Researcher: Which surface of the target does this minibinder cover? The target is ATP phosphoribosyltransferase from Helicobacter hepaticus.

Target sequence: MIKVALPKGRIANESLALFERLYGSKFVFDDRKLILEHQGFIFMLVRSQDVPTYVIHQAVDIGIVGLDVIEEQQANVVKLLNLGIGKCKVVVGSELGKSIDYQKPQLKIATKMPHITRKYFSNKAISIEALKLYGSIELAPLVGLSDAIVDIVETGVTMKQNNLKIDEVIMESSAYLIANKNSFYEKKELILALYERLKSTLDSK

Starting binder, 64 residues: SRYDGLSKKARVKQILIDMIGATHDIKMDHQEAVAKDPDSQEAKGLKAAYNQLMEAALQYHRAN

Structure prediction before any mutation:
């Protein structure tokens, strides 16, 4: 029995589709249930930002989560496999019709990802003040809280609808299979069997 | 209150941060209501609430 943390939303759906291809059966959560037991797995739906915590503390054995979340948290997990699903970009964005003044003594950046943000601008020798917001980051430039944002985009439609543009791409992200270090040892045969099946399926594209 | 002792500039900043946070939380409640019934009065009311709060934040910013 392998416990799996899945992040609510798009990545969970794409992950379950992968498992359906591997096992030839449906992987579907019942209405309003956050736990699914099927084919020797127990899946748990959690918030994306919580997946590494569940894996680190061995509340689950493995998880699937975006590279952006792993990097932002500097998560102490085993990264087993790039699944190539849940693709997105972490970008610098700003208000449409305005230019970011990179020569300001301190650039104000609103973001959910202060670690990635500080690392990016530090490598460019640009001093910033990071304002951590938990959501609705696109509003920060519009209400004068920041000069720019760092956020995740898939298509850019949401940013455009909020009068924002993409100024720079910081990184590309996709979902990774991750494991608890102890679970990887304790359940090595089961986890490696899953890894090999997933890798074979992804390589035959 | 959480605004006591702040300068006017700091108070305005914190109020805007709080309005954004509340807007986000109401958006989450709206998504949950839509998942149950997208045409419900609950879903419609929550959408109106976060849109109005977002507009209020813009007006408060412009005034300060």

Modeller: Its two helices cover a short target helix bearing Glu138, Leu139, Leu142 and Val143, the flanking loops with Gly135, Ser136 and Leu145, and a strand carrying Glu129. All the structures and outcomes here are computed predictions, untested by experiment.

Researcher: Taking the starting design as the baseline, what does Met28Glu do?

Modeller: It scores about the same, so methionine stays. Met28, on binder helix 1, has no lasting contact with the target, and the variant cannot be placed reliably enough to interpret the glutamate.

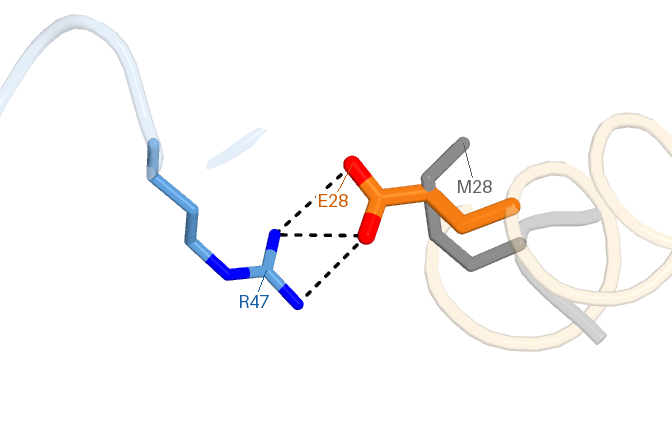
Met28Glu near target Arg47, with the old side chain gray, the new one orange and target residues blue. Each close-up shows one of several predicted models, with close polar atoms joined by dashes; the discussion ignores those that don't recur across predictions.

Researcher: And His24Asp, on the same helix?

Modeller: That comes out roughly level with the baseline and is not kept. His24 rests against target Gly135, but the variant's binding position is uncertain, so the contacts offer no explanation.

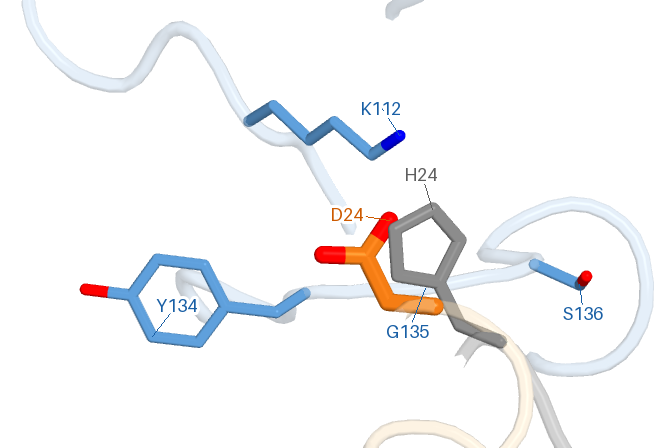
His24Asp with target Lys112, Tyr134, Gly135 and Ser136.

Researcher: What about His61Asn, on helix 2?

Modeller: It scores below the baseline. His61 lies against target Val143 and hydrogen-bonds to its backbone. The smaller asparagine may cover that spot less well, though without a dependable pose this is a guess.

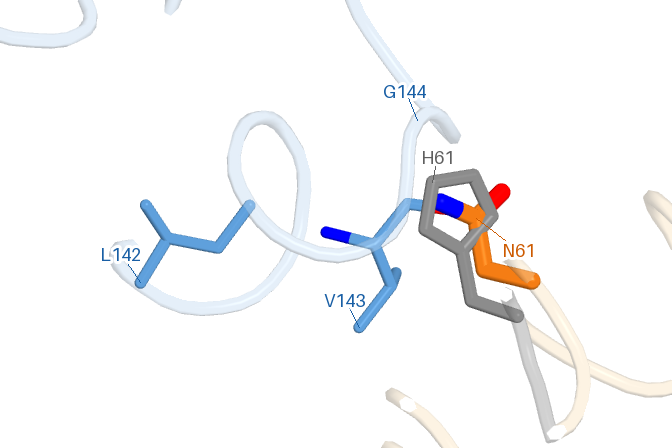
His61Asn with target Leu142, Val143 and Gly144.

Researcher: How does Met54Leu fare?

Modeller: This variant scores above the baseline and replaces it. Both side chains reach from helix 2 to target Leu139. Meanwhile, binder Ile20 trades target Ser136 for Val143, and binder His24 gains packing and a hydrogen bond with Ser136. The branched, less flexible leucine may seat the helices more favorably.

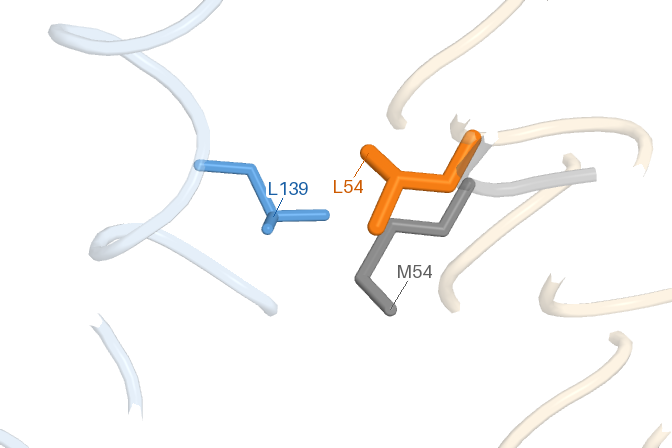
Met54Leu beside target Leu139.

Researcher: With Leu54 in place, what comes of Lys13Glu+His61Lys?

Modeller: The pair scores above the baseline, and both carry forward. On helix 1, Lys13's salt bridge to target Glu129 gives way to one between Glu13 and target Lys108. Glu13 also touches target Leu145, although it sits near the like-charged Glu129. Lys61 keeps histidine's contacts with target Val143 and Gly144 without the backbone hydrogen bond. Elsewhere, binder Ile20 gains target Leu133 and Ala140, while binder Lys9 now lies near Lys108. This comparison cannot divide the credit between the substitutions.

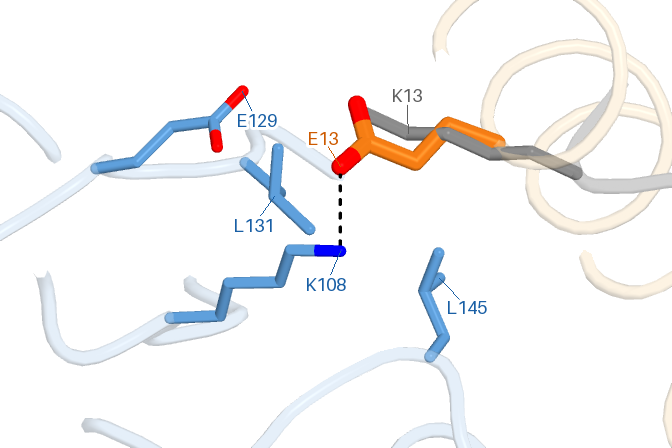
Lys13Glu with target Lys108, Glu129, Leu131 and Leu145.

Researcher: What happens with Thr23Leu?

Modeller: It scores above the baseline and is adopted. Either residue meets target Leu139 from helix 1, but leucine offers a larger, wholly nonpolar side chain, which probably suits that partner better. Binder Leu54 loses its own contact with Leu139, while binder Leu16 picks up target Leu145.

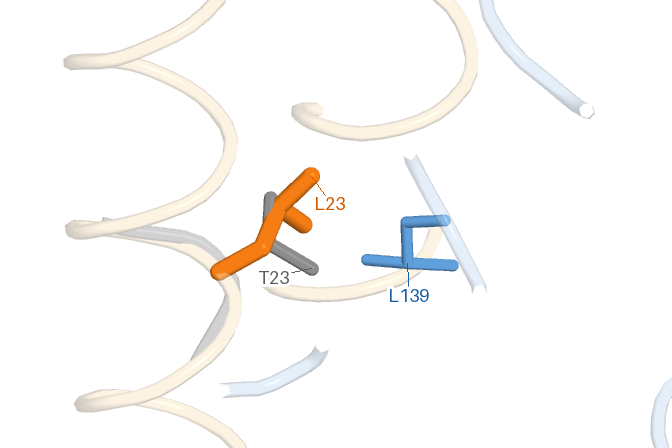
Thr23Leu beside target Leu139.

Researcher: And Lys9Glu?

Modeller: Scoring above the baseline, it becomes the new one. Lys9, on helix 1, puts a positive charge beside target Lys108, whereas Glu9 forms a salt bridge with it. Turning repulsion into attraction is the likely reason, since no other contact changes.

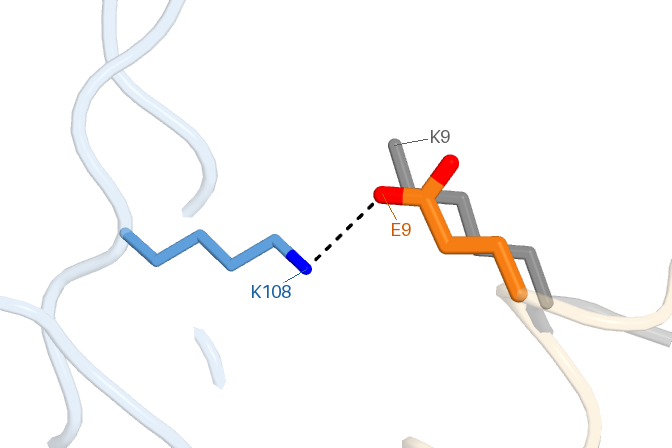
Lys9Glu beside target Lys108.

Researcher: How about Gly45Ala+Tyr50Trp, both on helix 2?

Modeller: Together they score slightly above the baseline, and both are kept. Tyr50 only grazes target Leu139, while the broader tryptophan ring settles against it. Position 45 has no persistent target contact either way, though alanine generally stabilizes a helix relative to glycine. Either substitution could supply the small gain.

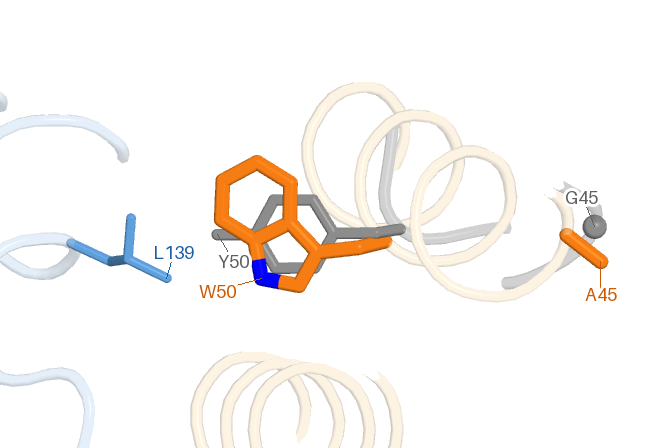
Gly45Ala+Tyr50Trp with target Leu139.

Researcher: What does Glu13Lys+Lys61His do in this setting?

Modeller: It scores below the baseline. Lys13 bridges to target Glu129 instead of Lys108 and touches target Leu131 instead of Leu145. His61 adds target Val143 to the Gly144 contact that lysine makes, while binder Leu54 loses target Leu142. The cost could come from either reversion or both.

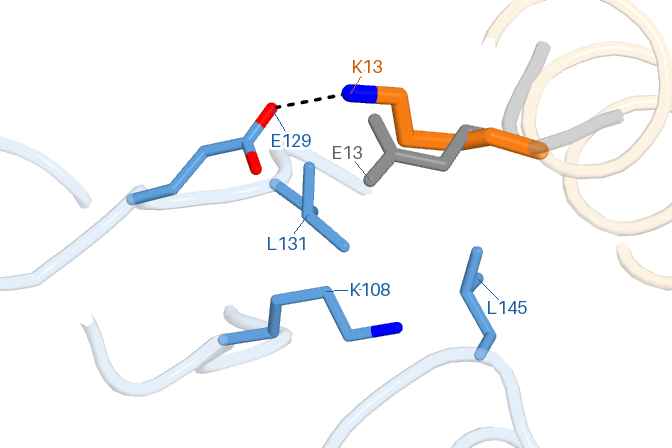
Glu13Lys with target Lys108, Glu129, Leu131 and Leu145.

Researcher: And Trp50Tyr+Lys61His?

Modeller: That variant scores far below the baseline. Tyrosine hardly reaches target Leu139, and binder Leu54 again parts from target Leu142. His61 recovers its hydrogen bond to the backbone of target Val143, which evidently does not rescue the pair. Reduced nonpolar packing is a plausible cause, but tryptophan's share is not isolated.

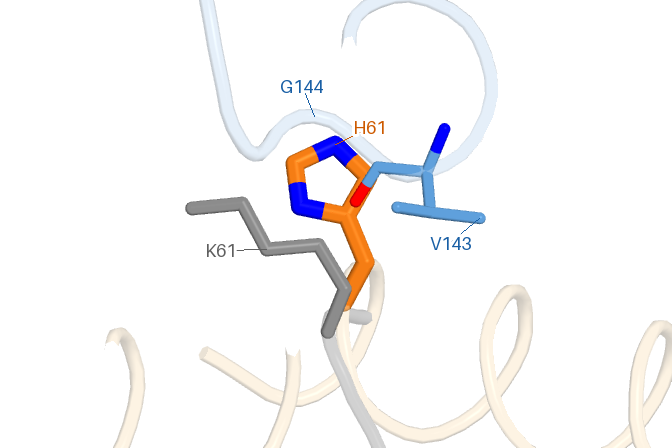
Lys61His with target Val143 and Gly144.

Researcher: What is the outcome for Glu13Tyr?

Modeller: It scores far below the baseline. Tyrosine still lies against target Lys108 and Leu145 but cannot form the salt bridge, and binder Leu54 loses target Leu142. With target Lys108 and Glu129 both close, this site seems to prefer a charged side chain to a bulky neutral ring.

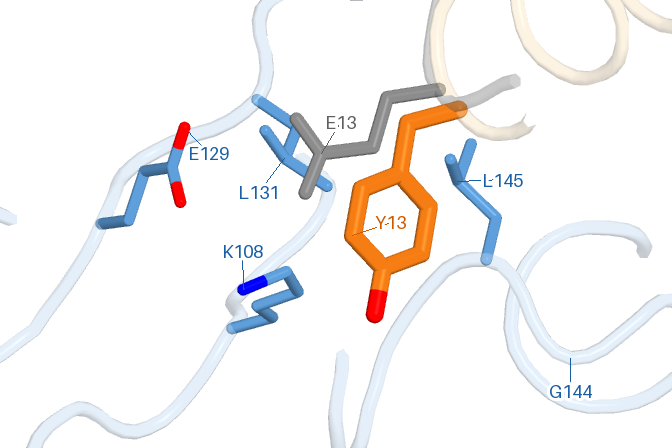
Glu13Tyr with target Lys108, Glu129, Leu131, Gly144 and Leu145.

Researcher: Where does Ile20Tyr+Leu58Lys come out?

Modeller: Far below the baseline. Ile20 nestles among target Leu133, Ser136, Leu139, Ala140 and Val143. Tyrosine gives up the last two, although it reaches target Leu145 and hydrogen-bonds to the Gly135 backbone. On helix 2, Leu58 contacts target Val143, whereas lysine merely brushes Leu142. An oversized ring, a charge beside a hydrophobic patch, or both may be responsible.

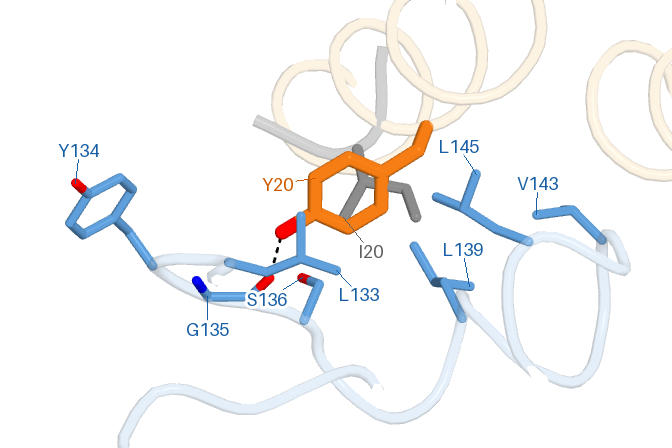
Ile20Tyr with target Leu133, Gly135, Ser136, Leu139, Val143 and Leu145.

Researcher: What about Lys8Arg?

Modeller: It scores on a par with the baseline, so lysine remains. This helix 1 position makes no sustained target contact with either residue, and the positive charge is preserved, which fits the lack of change.

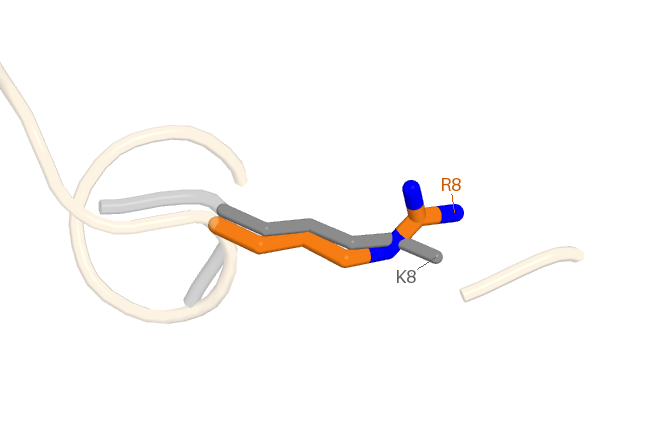
Lys8Arg, with no target residue near enough to draw.

Researcher: How does Leu58Met+Lys61Leu do?

Modeller: The pair scores far below the baseline. Leu58 and Lys61 hold helix 2 against target Val143 and Gly144, respectively. The variant has no trustworthy pose, so its contacts cannot explain the drop or show which substitution matters more.

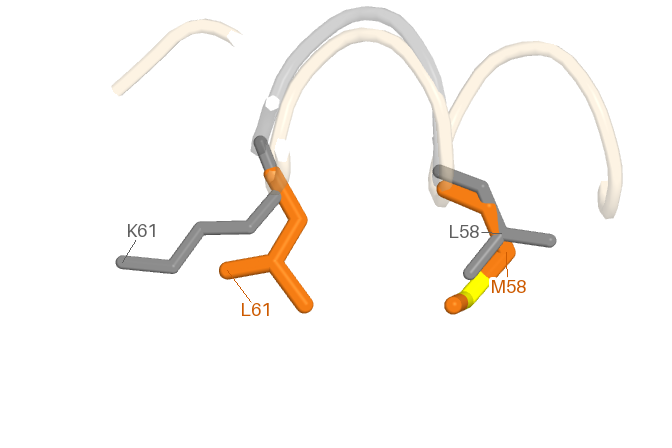
Leu58Met+Lys61Leu, with the old binder overlaid on the new pose and no target residue near enough to draw.

Researcher: And His24Arg+Lys61His?

Modeller: This also scores far below the baseline. His24 fits against target Gly135 and Ser136, hydrogen-bonding to both the backbone and side chain of the serine. A long, charged arginine may not fit that loop. However, the variant's placement is unreliable, and it also replaces the lysine beside target Gly144.

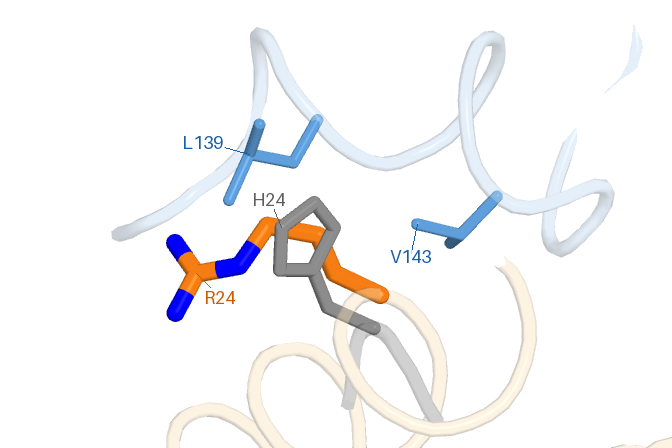
His24Arg with target Leu139 and Val143, the old binder overlaid on the new pose.

Researcher: What follows from Leu23Glu+Lys61Ser?

Modeller: It scores far below the baseline. Glu23 still touches target Leu139 and adds a hydrogen bond to Ser136, while position 61 switches from target Gly144 to Val143 and bonds to its backbone. But binder His24 loses its bonds to Ser136, and binder Ile20 loses Val143. The new polar contacts may not repay those losses or the cost of putting a charge against Leu139.

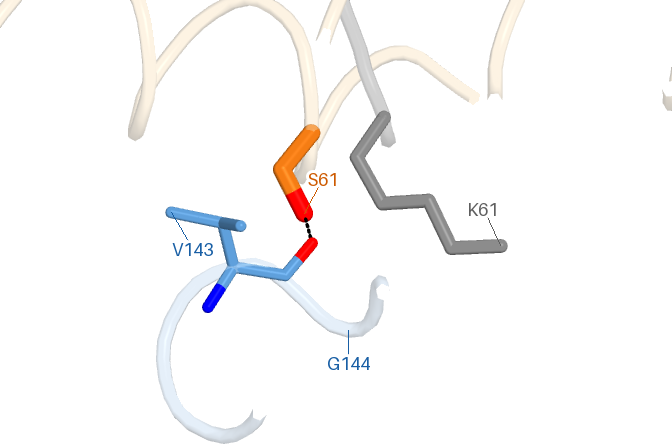
Lys61Ser with target Val143 and Gly144.

Researcher: How does Ile20Glu compare?

Modeller: Glutamate there scores far below the baseline. No reliable pose emerges, but isoleucine's target neighbors, including Leu133, Leu139 and Val143, are mostly nonpolar. Burying a carboxylate among them would probably strip away its water without supplying a countercharge.

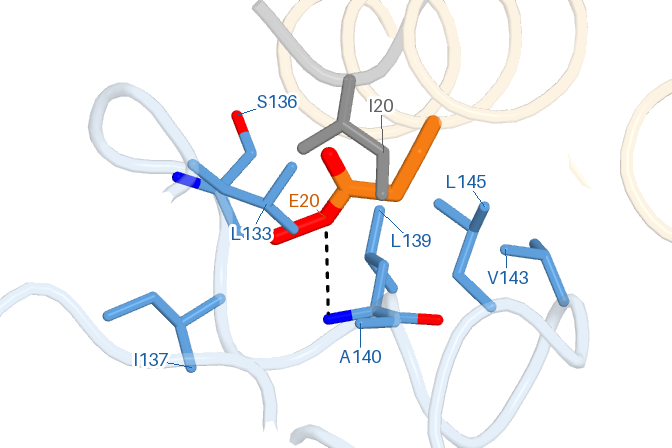
Ile20Glu with target Leu133, Ser136, Leu139, Ala140 and Val143.

Researcher: And Glu13Lys by itself?

Modeller: It scores slightly below the baseline. Lysine keeps the contact with target Leu145 and makes a salt bridge to Glu129 in place of Lys108, which may be why it costs much less than tyrosine. The clearer drop when Lys61His accompanies it suggests that binder Lys61 is preferable to histidine in that background.

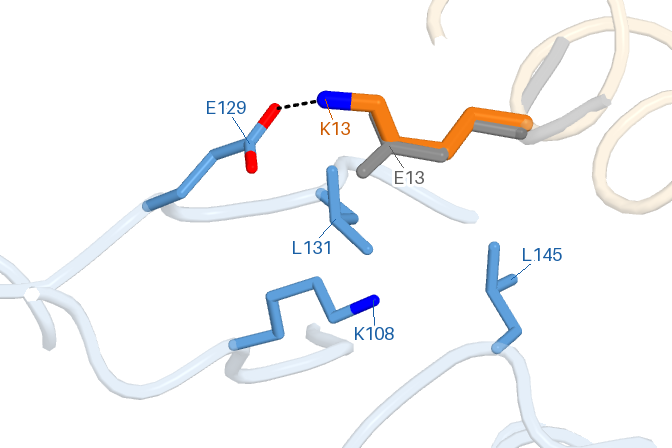
Glu13Lys with target Lys108, Glu129, Leu131 and Leu145.

Researcher: Which design is best overall?

Modeller: The one carrying Lys9Glu+Lys13Glu+Thr23Leu+Gly45Ala+Tyr50Trp+Met54Leu+His61Lys. It scores far above the starting design, and its interface is predicted with confidence.

Final sequence: SRYDGLSKEARVEQILIDMIGALHDIKMDHQEAVAKDPDSQEAKALKAAWNQLLEAALQYKRAN

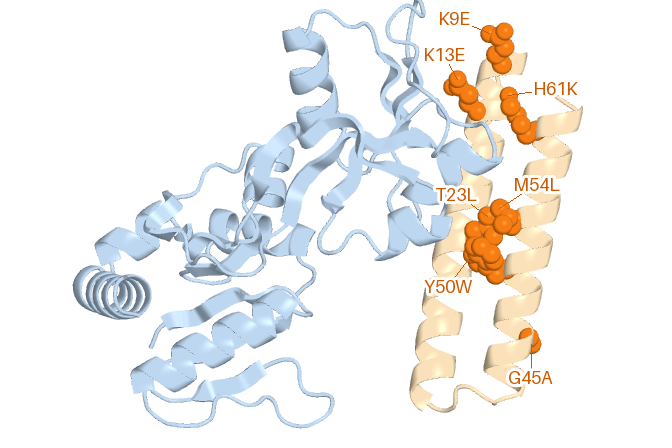
The final complex, with the target pale blue, the binder pale orange and side chains that differ from the start as orange spheres.

Researcher: So what does this target want from a binder?

Modeller: The predictions favor a nonpolar core over the short target helix and its neighboring loops. Binder Ile20 is central, with Ile17 on target Leu133 and Leu145, Leu23 and Trp50 on target Leu139, Leu54 on target Leu142, and Leu58 on target Val143. The leucines at 23 and 54 each help as single substitutions, while the evidence for Trp50 comes only from pairs.

Around that core, they favor matched polar groups. Binder His24 hydrogen-bonds to target Ser136, although aspartate scores similarly in the starting design, and binder Lys27 pairs with target Glu138. Glutamates at binder positions 9 and 13 suit target Lys108, though only Glu13's bridge features in the final interface. Lysine is the preferred residue at binder position 61, beside target Gly144.

They disfavor a charge at position 20 and tyrosine at 13, and paired substitutions also caution against charges at 23 and 58. An added hydrogen bond is no guarantee of better predicted binding, especially when existing packing is lost along the way.